The target is a bacterial ABC transporter ATP-binding protein.

Target sequence: MRQRAALIRTLVLKPELLLLDEPFSALDYQTRLNTANDIGNIIKKEHKTAILVTHDISEAVSLGSQVVVLTRRPATVKRVIPVQFPSGLTPLERRNTPEFKTYFNLIWKELTEHA

Starting binder sequence: MSELARSFNETLLRIKDEKGDVFVAFQLAEGASPEVFEEAKELFSELEESEDEDVREFARVALEILEAAQ

Every structure and binding outcome here is predicted from a modelled interface, not measured.

The first trial applies T11H/V22L/F26Y to the starting design. Binder T11, in the first helix, hydrogen bonds to target D21. On the binder's strand, V22 touches target H55 and F26 lies against target I51 and V68. The combination is computed to be strongly unfavorable, and no reliable bound arrangement emerges. All three side chains grow, so crowding is plausible, but no single mutation can be blamed.

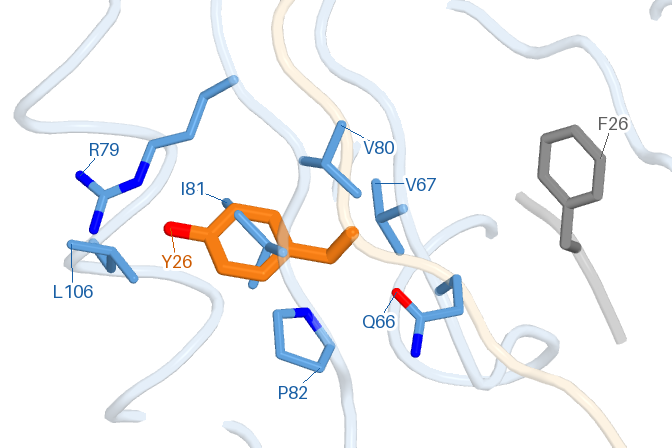
F26Y is laid onto the earlier design's pose near target Q66, V67 and V80, with the old side chain gray, the new one orange and target residues blue. Only one of the repeated predictions is pictured each time, with dashes for its possible hydrogen bonds; only those that persist from model to model count as bonds in the text.

The second trial, again from the starting design, is I15V/D21Y/F23L. Binder I15, in the first helix, only grazes target V53. On the strand, binder D21 hydrogen bonds to the backbone of target R72 and touches L111, while binder F23 sits among target T54, H55, D56, I57, V69, I107 and L111. This set is computed to be favorable and becomes the best design so far.

Binder V15 now rests on target E22. Binder Y21 lies against target H55, T71 and L111 and hydrogen bonds to the H55 backbone, while binder L23 contacts target T54, I57, A60, V69 and I107. Target R72 finds new hydrogen bonds with the backbone of binder D17 and G20. Tyrosine may suit this partly polar patch by offering both a broad ring and a hydroxyl, though the three mutations share the credit.

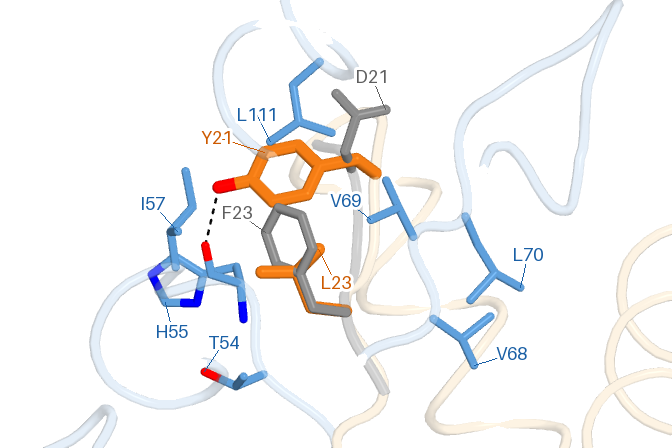
F23L and D21Y are shown with target T54, H55, I57, V69 and L111.

Next, E35K reverses a charge in the binder's second helix, where the glutamate has no lasting contact with the target. The change is computed to be neutral and is not kept. Lysine makes no lasting contact either, which probably explains the indifference.

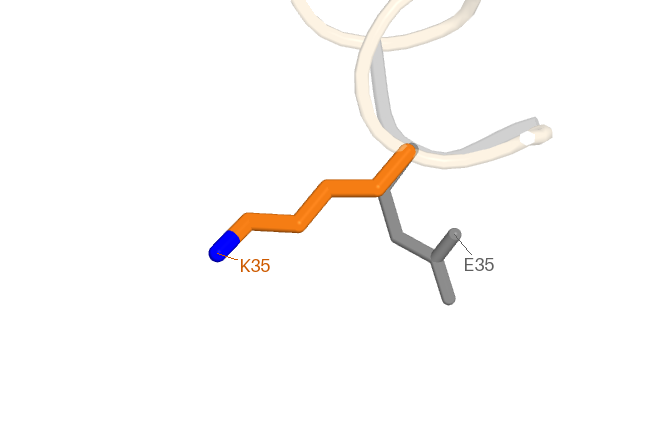
E35K is shown with no target residue close enough to draw.

L4M/F8R/A25I alters the first helix and the strand. Binder L4 touches target L19, binder F8 covers target L19, I51 and V53, and binder A25 faces target L52 and A60. Together the mutations are computed to be highly unfavorable, and the binder can no longer be placed with confidence. Arginine would bring a charge onto a hydrophobic surface, and branched isoleucine may not fit where a methyl group did. Either could be responsible.

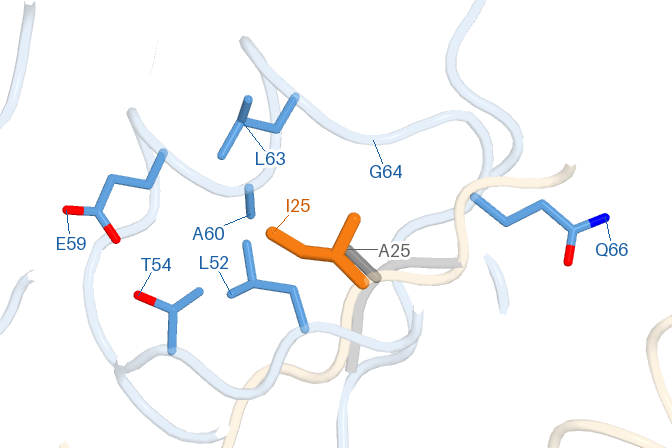
A25I is shown among target L52, T54, A60 and L63.

L23F restores the original phenylalanine on the binder's strand, where leucine contacts target T54, I57, A60, V69 and I107. The reversal is computed to be unfavorable, so leucine stays. The ring reaches further, adding target H55, D56, V67 and L111, but binder Y21 loses its hydrogen bond to the H55 backbone. The two aromatic side chains may compete for space around target H55 and L111. A residue that touches more of the target can still cost its neighbor a useful interaction.

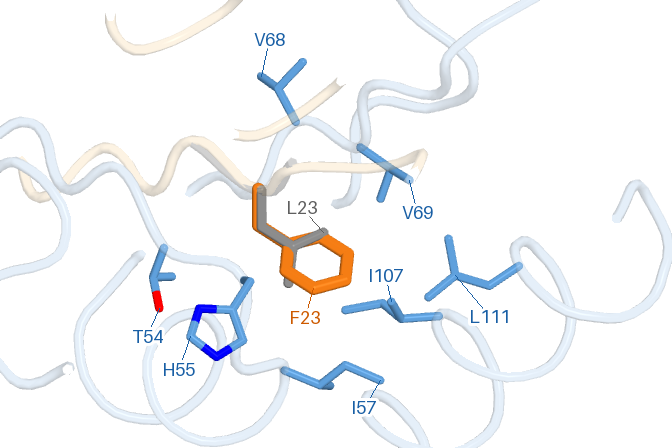
L23F is shown with target T54, H55, I57, I107 and L111.

In the binder's third helix, D54S replaces an aspartate that touches and hydrogen bonds to target T76. This mutation is computed to be unfavorable and is dropped. Serine bonds to the backbone of target A75 instead. Farther away, binder F8 and L12 lose target V53, and binder E18 comes near the like-charged target E22. The aspartate may help hold the whole binder in position.

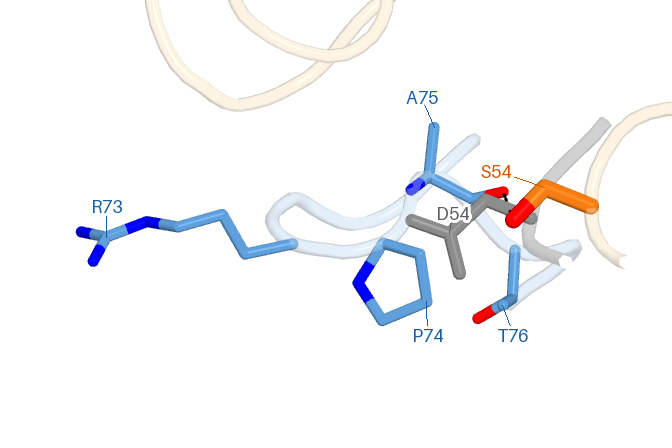
D54S is shown beside target R73, P74, A75 and T76.

E39A trims a glutamate in the binder's second helix that only brushes target L17. Predicted binding is about the same, and the glutamate is retained. Alanine touches target L13 while binder A40 loses target L17, apparently an even exchange of minor contacts.

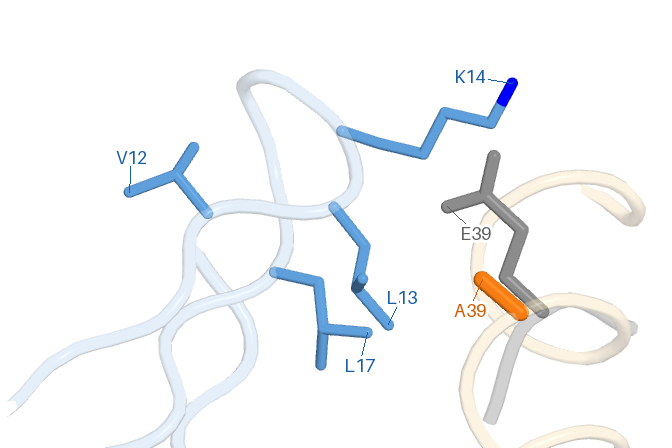
E39A is shown near target L13, K14 and L17.

A32M lengthens a residue in the loop after the binder's strand, where alanine scarcely reaches target T49. The substitution is computed to be favorable and joins the best design so far. Methionine settles against T49, with no contact changes elsewhere. Its flexible, nonpolar side chain likely spans a gap that alanine leaves open.

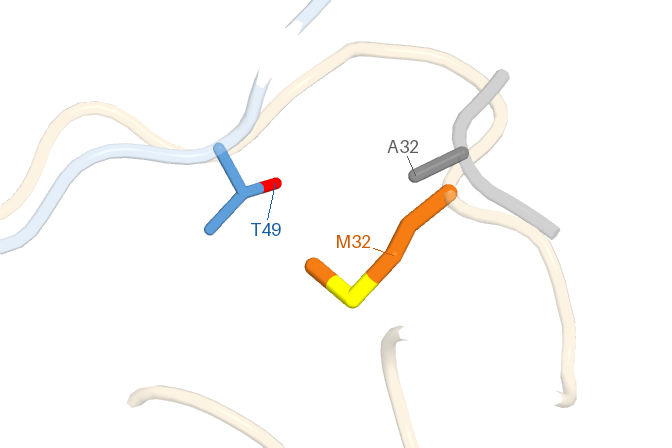
A32M is shown next to target T49.

Q27W/A40F/E53Y introduces three aromatic residues. Binder Q27, on the strand, pairs with target A50 through the backbone. Binder A40, in the second helix, grazes target L17, and binder E53, in the third, has no stable contact. The result is computed to be very unfavorable, and none of the three is kept.

Yet binder W27 contacts target L20, I43, A50 and L63 and hydrogen bonds to the L63 backbone, and binder F40 meets target L17, T49 and I51. Binder Y53 only skims target R73 and T76. Binder K16 loses target T71 and binder L43 loses target L19, but these losses hardly explain so large a decline. Strain from the added bulk is one possibility.

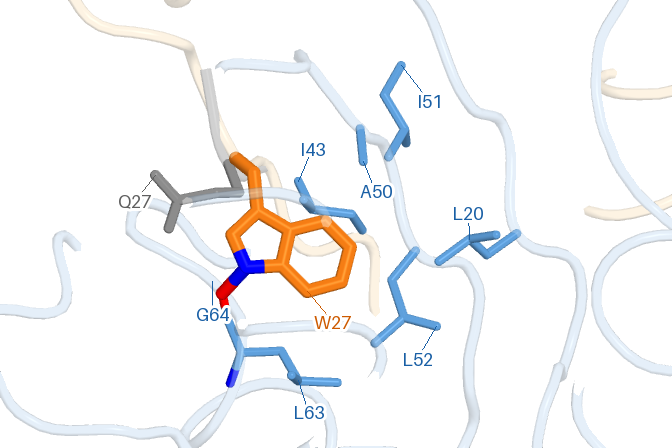
Q27W is shown among target L20, I43, A50 and L63.

K19E reverses the charge of a lysine that lies against target H55 at the end of the binder's first helix. It is computed to be unfavorable, so lysine remains. Glutamate hardly reaches H55, binder F8 and L12 lose target V53, and binder E18 approaches target E22. Extra negative charge may be poorly tolerated near this acidic target loop, shifting the helix.

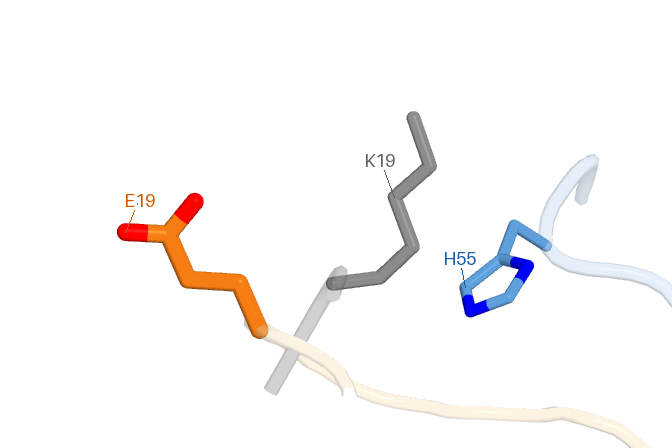
K19E is shown beside target H55.

F26T replaces the binder ring that rests on target I51 and V68, at a position whose backbone hydrogen bonds to target S65 and Q66. This single mutation is computed to be strongly unfavorable, leaving no dependable model of the complex. Threonine generally suits strands, so the likelier problem is the loss of a large nonpolar surface. The earlier set containing F26Y is also consistent with a snug, nonpolar site, although tyrosine is not tested alone.

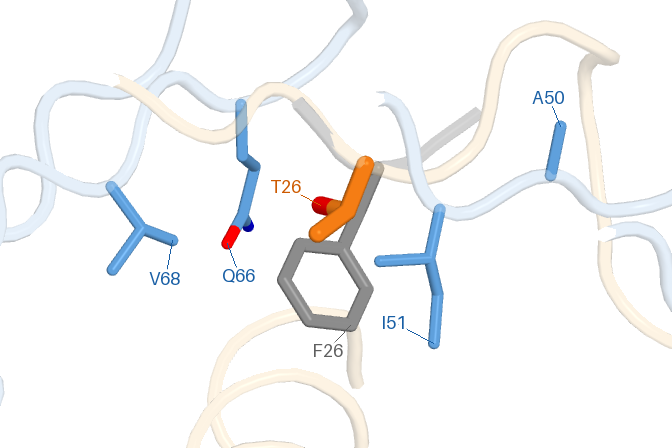
F26T is shown with target A50, I51, Q66 and V68.

F58L changes a ring in the binder's third helix that contacts target V68 and L70. The computed effect is negligible, and phenylalanine stays. Leucine keeps both contacts, suggesting that a sizeable hydrophobic side chain is enough here, aromatic or not.

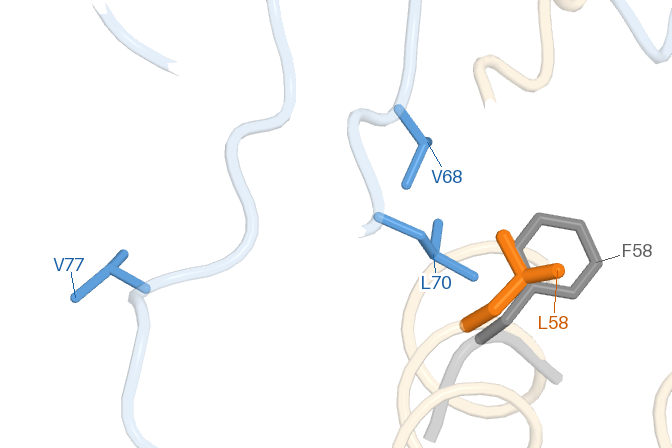
F58L is shown against target V68, L70 and V77.

The next trial is L23H/A25N/D54H. Binder L23 occupies the pocket lined by target T54, I57, A60, V69 and I107, binder A25 faces target L52 and A60, and binder D54 touches target T76. The trio is computed to be highly unfavorable and is discarded. Both strand positions keep their backbone pairing, but binder H23 loses target V69 and I107. Binder N25 hydrogen bonds to the backbone of target A60 while giving up packing against L52, and binder H54 touches target P74 and T76. Burying polar groups in hydrophobic sites probably costs more than the new bond repays, though removing the aspartate may also contribute.

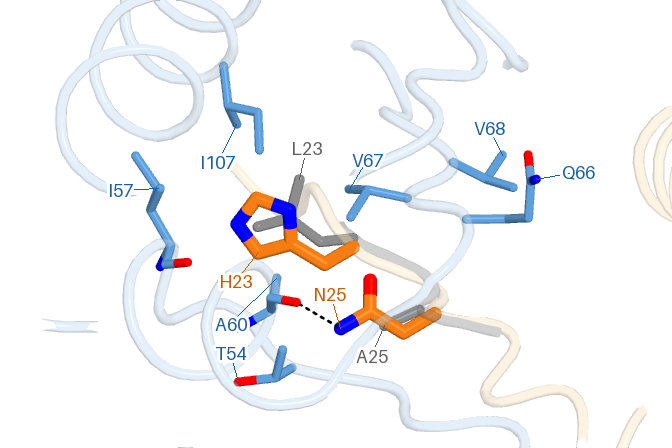
L23H and A25N are shown with target T54, I57, A60, V67 and I107.

L4S puts a small polar residue near the start of the binder's first helix, where leucine touches target L19. The mutation is computed to be neutral and is not carried forward. Serine nearly loses touch with L19, so this contact seems to matter little, perhaps because binder F8 also covers that residue.

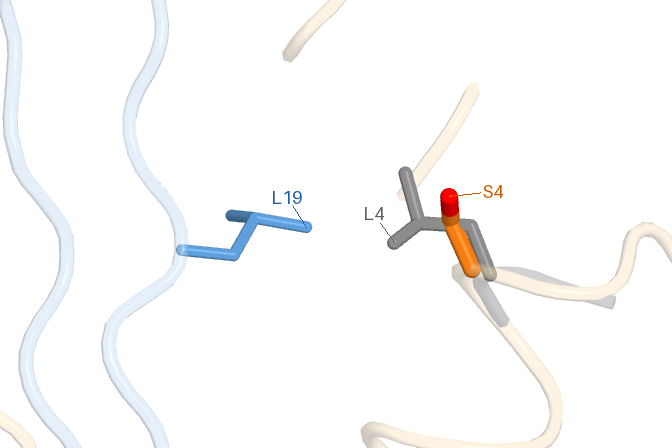
L4S is shown near target L19.

In the same helix, T11S removes a methyl group from a threonine that hydrogen bonds to target D21 and touches both D21 and V53. The change is computed to be favorable, giving a new best design so far. Serine keeps the bond and the contact with target D21 but no longer touches V53. The hydroxyl appears to be the useful part, and losing the branch may ease crowding, though the contacts alone do not establish why.

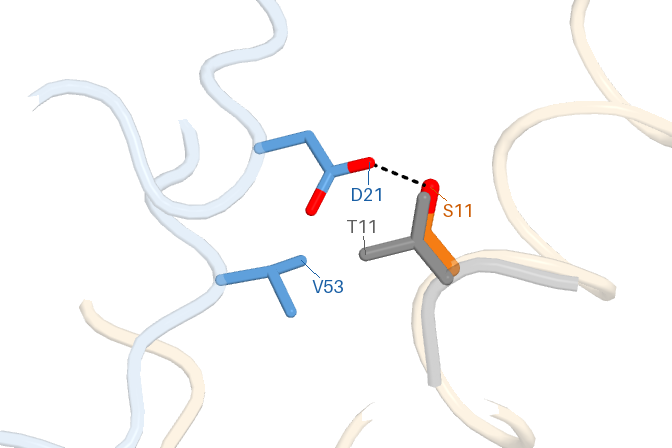
T11S is shown with target D21 and V53.

E53Y is now tried alone, at a third-helix glutamate that just brushes target R73. Predicted binding hardly moves, and the mutation is left out. Tyrosine makes only a glancing contact with target T76. This suggests that the earlier decline with Q27W/A40F/E53Y comes from Q27W, A40F or both.

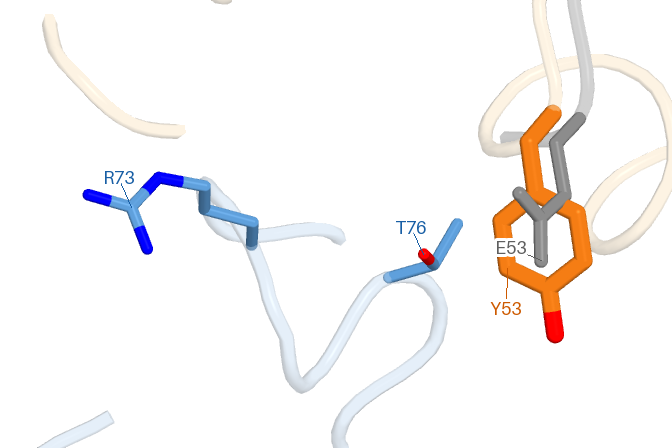
E53Y is shown near target R73 and T76.

L23W/V24Y/E57L changes the strand and the third helix. Binder L23 fills its pocket by target I57, V69 and I107, binder V24 pairs with the backbone of target V68, and binder E57 lies on target T76 and V77. The combination is computed to be strongly unfavorable, and no trustworthy bound structure results. Since phenylalanine already fares worse than leucine at binder position 23, tryptophan may overfill the pocket, but its effect cannot be separated from the other two.

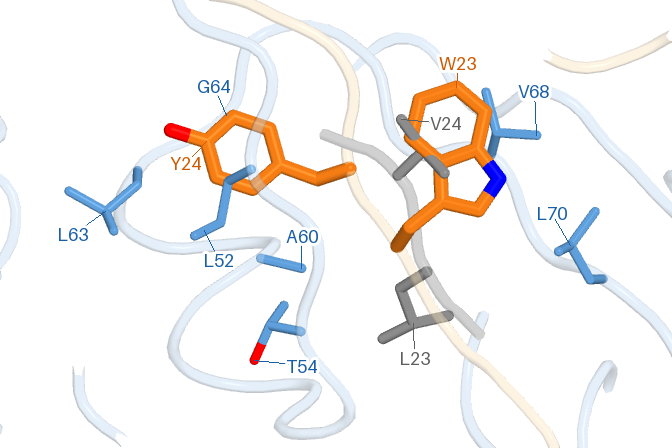
L23W and V24Y are shown with target L52, T54, A60, V68 and L70.

The best design overall carries T11S/I15V/D21Y/F23L/A32M, and its binding is computed to be far more favorable than that of the starting design.

Final binder sequence: MSELARSFNESLLRVKDEKGYVLVAFQLAEGMSPEVFEEAKELFSELEESEDEDVREFARVALEILEAAQ

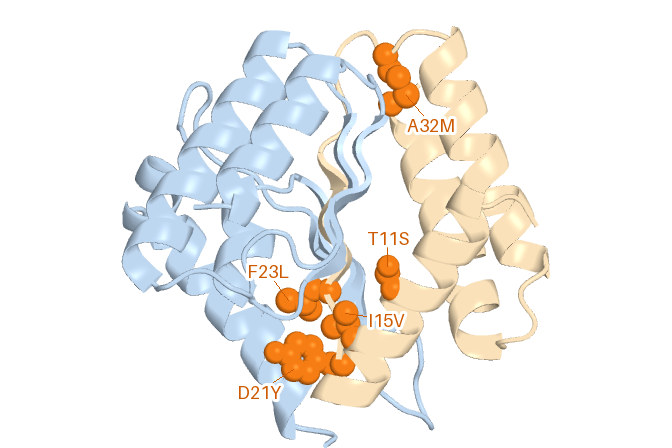
The final complex is shown with the target pale blue, the binder pale orange and the side chains that differ from the start as orange spheres.

For this target, the predictions favor a binder strand, residues 21 to 27, whose backbone pairs with target A50, L52 and T54 on one side and Q66, V68 and L70 on the other. Along it they favor phenylalanine at 26 and leucine over phenylalanine at 23. A small alanine at 25 and tyrosine at 21 are also supported, though only by combined mutations.

Around the strand, the favored binder has serine at 11 to bond with target D21, methionine at 32 to reach target T49, lysine at 19 against target H55 and aspartate at 54 beside target R73 and T76. It keeps hydrophobic residues at 8 and 58, with leucine serving about as well as phenylalanine at 58. Binder positions 4, 35, 39 and 53 tolerate the substitutions tried. The predictions argue against polar or oversized side chains in the strand's hydrophobic sites, against negative charge at binder position 19, and against adding bulk merely to gain contacts.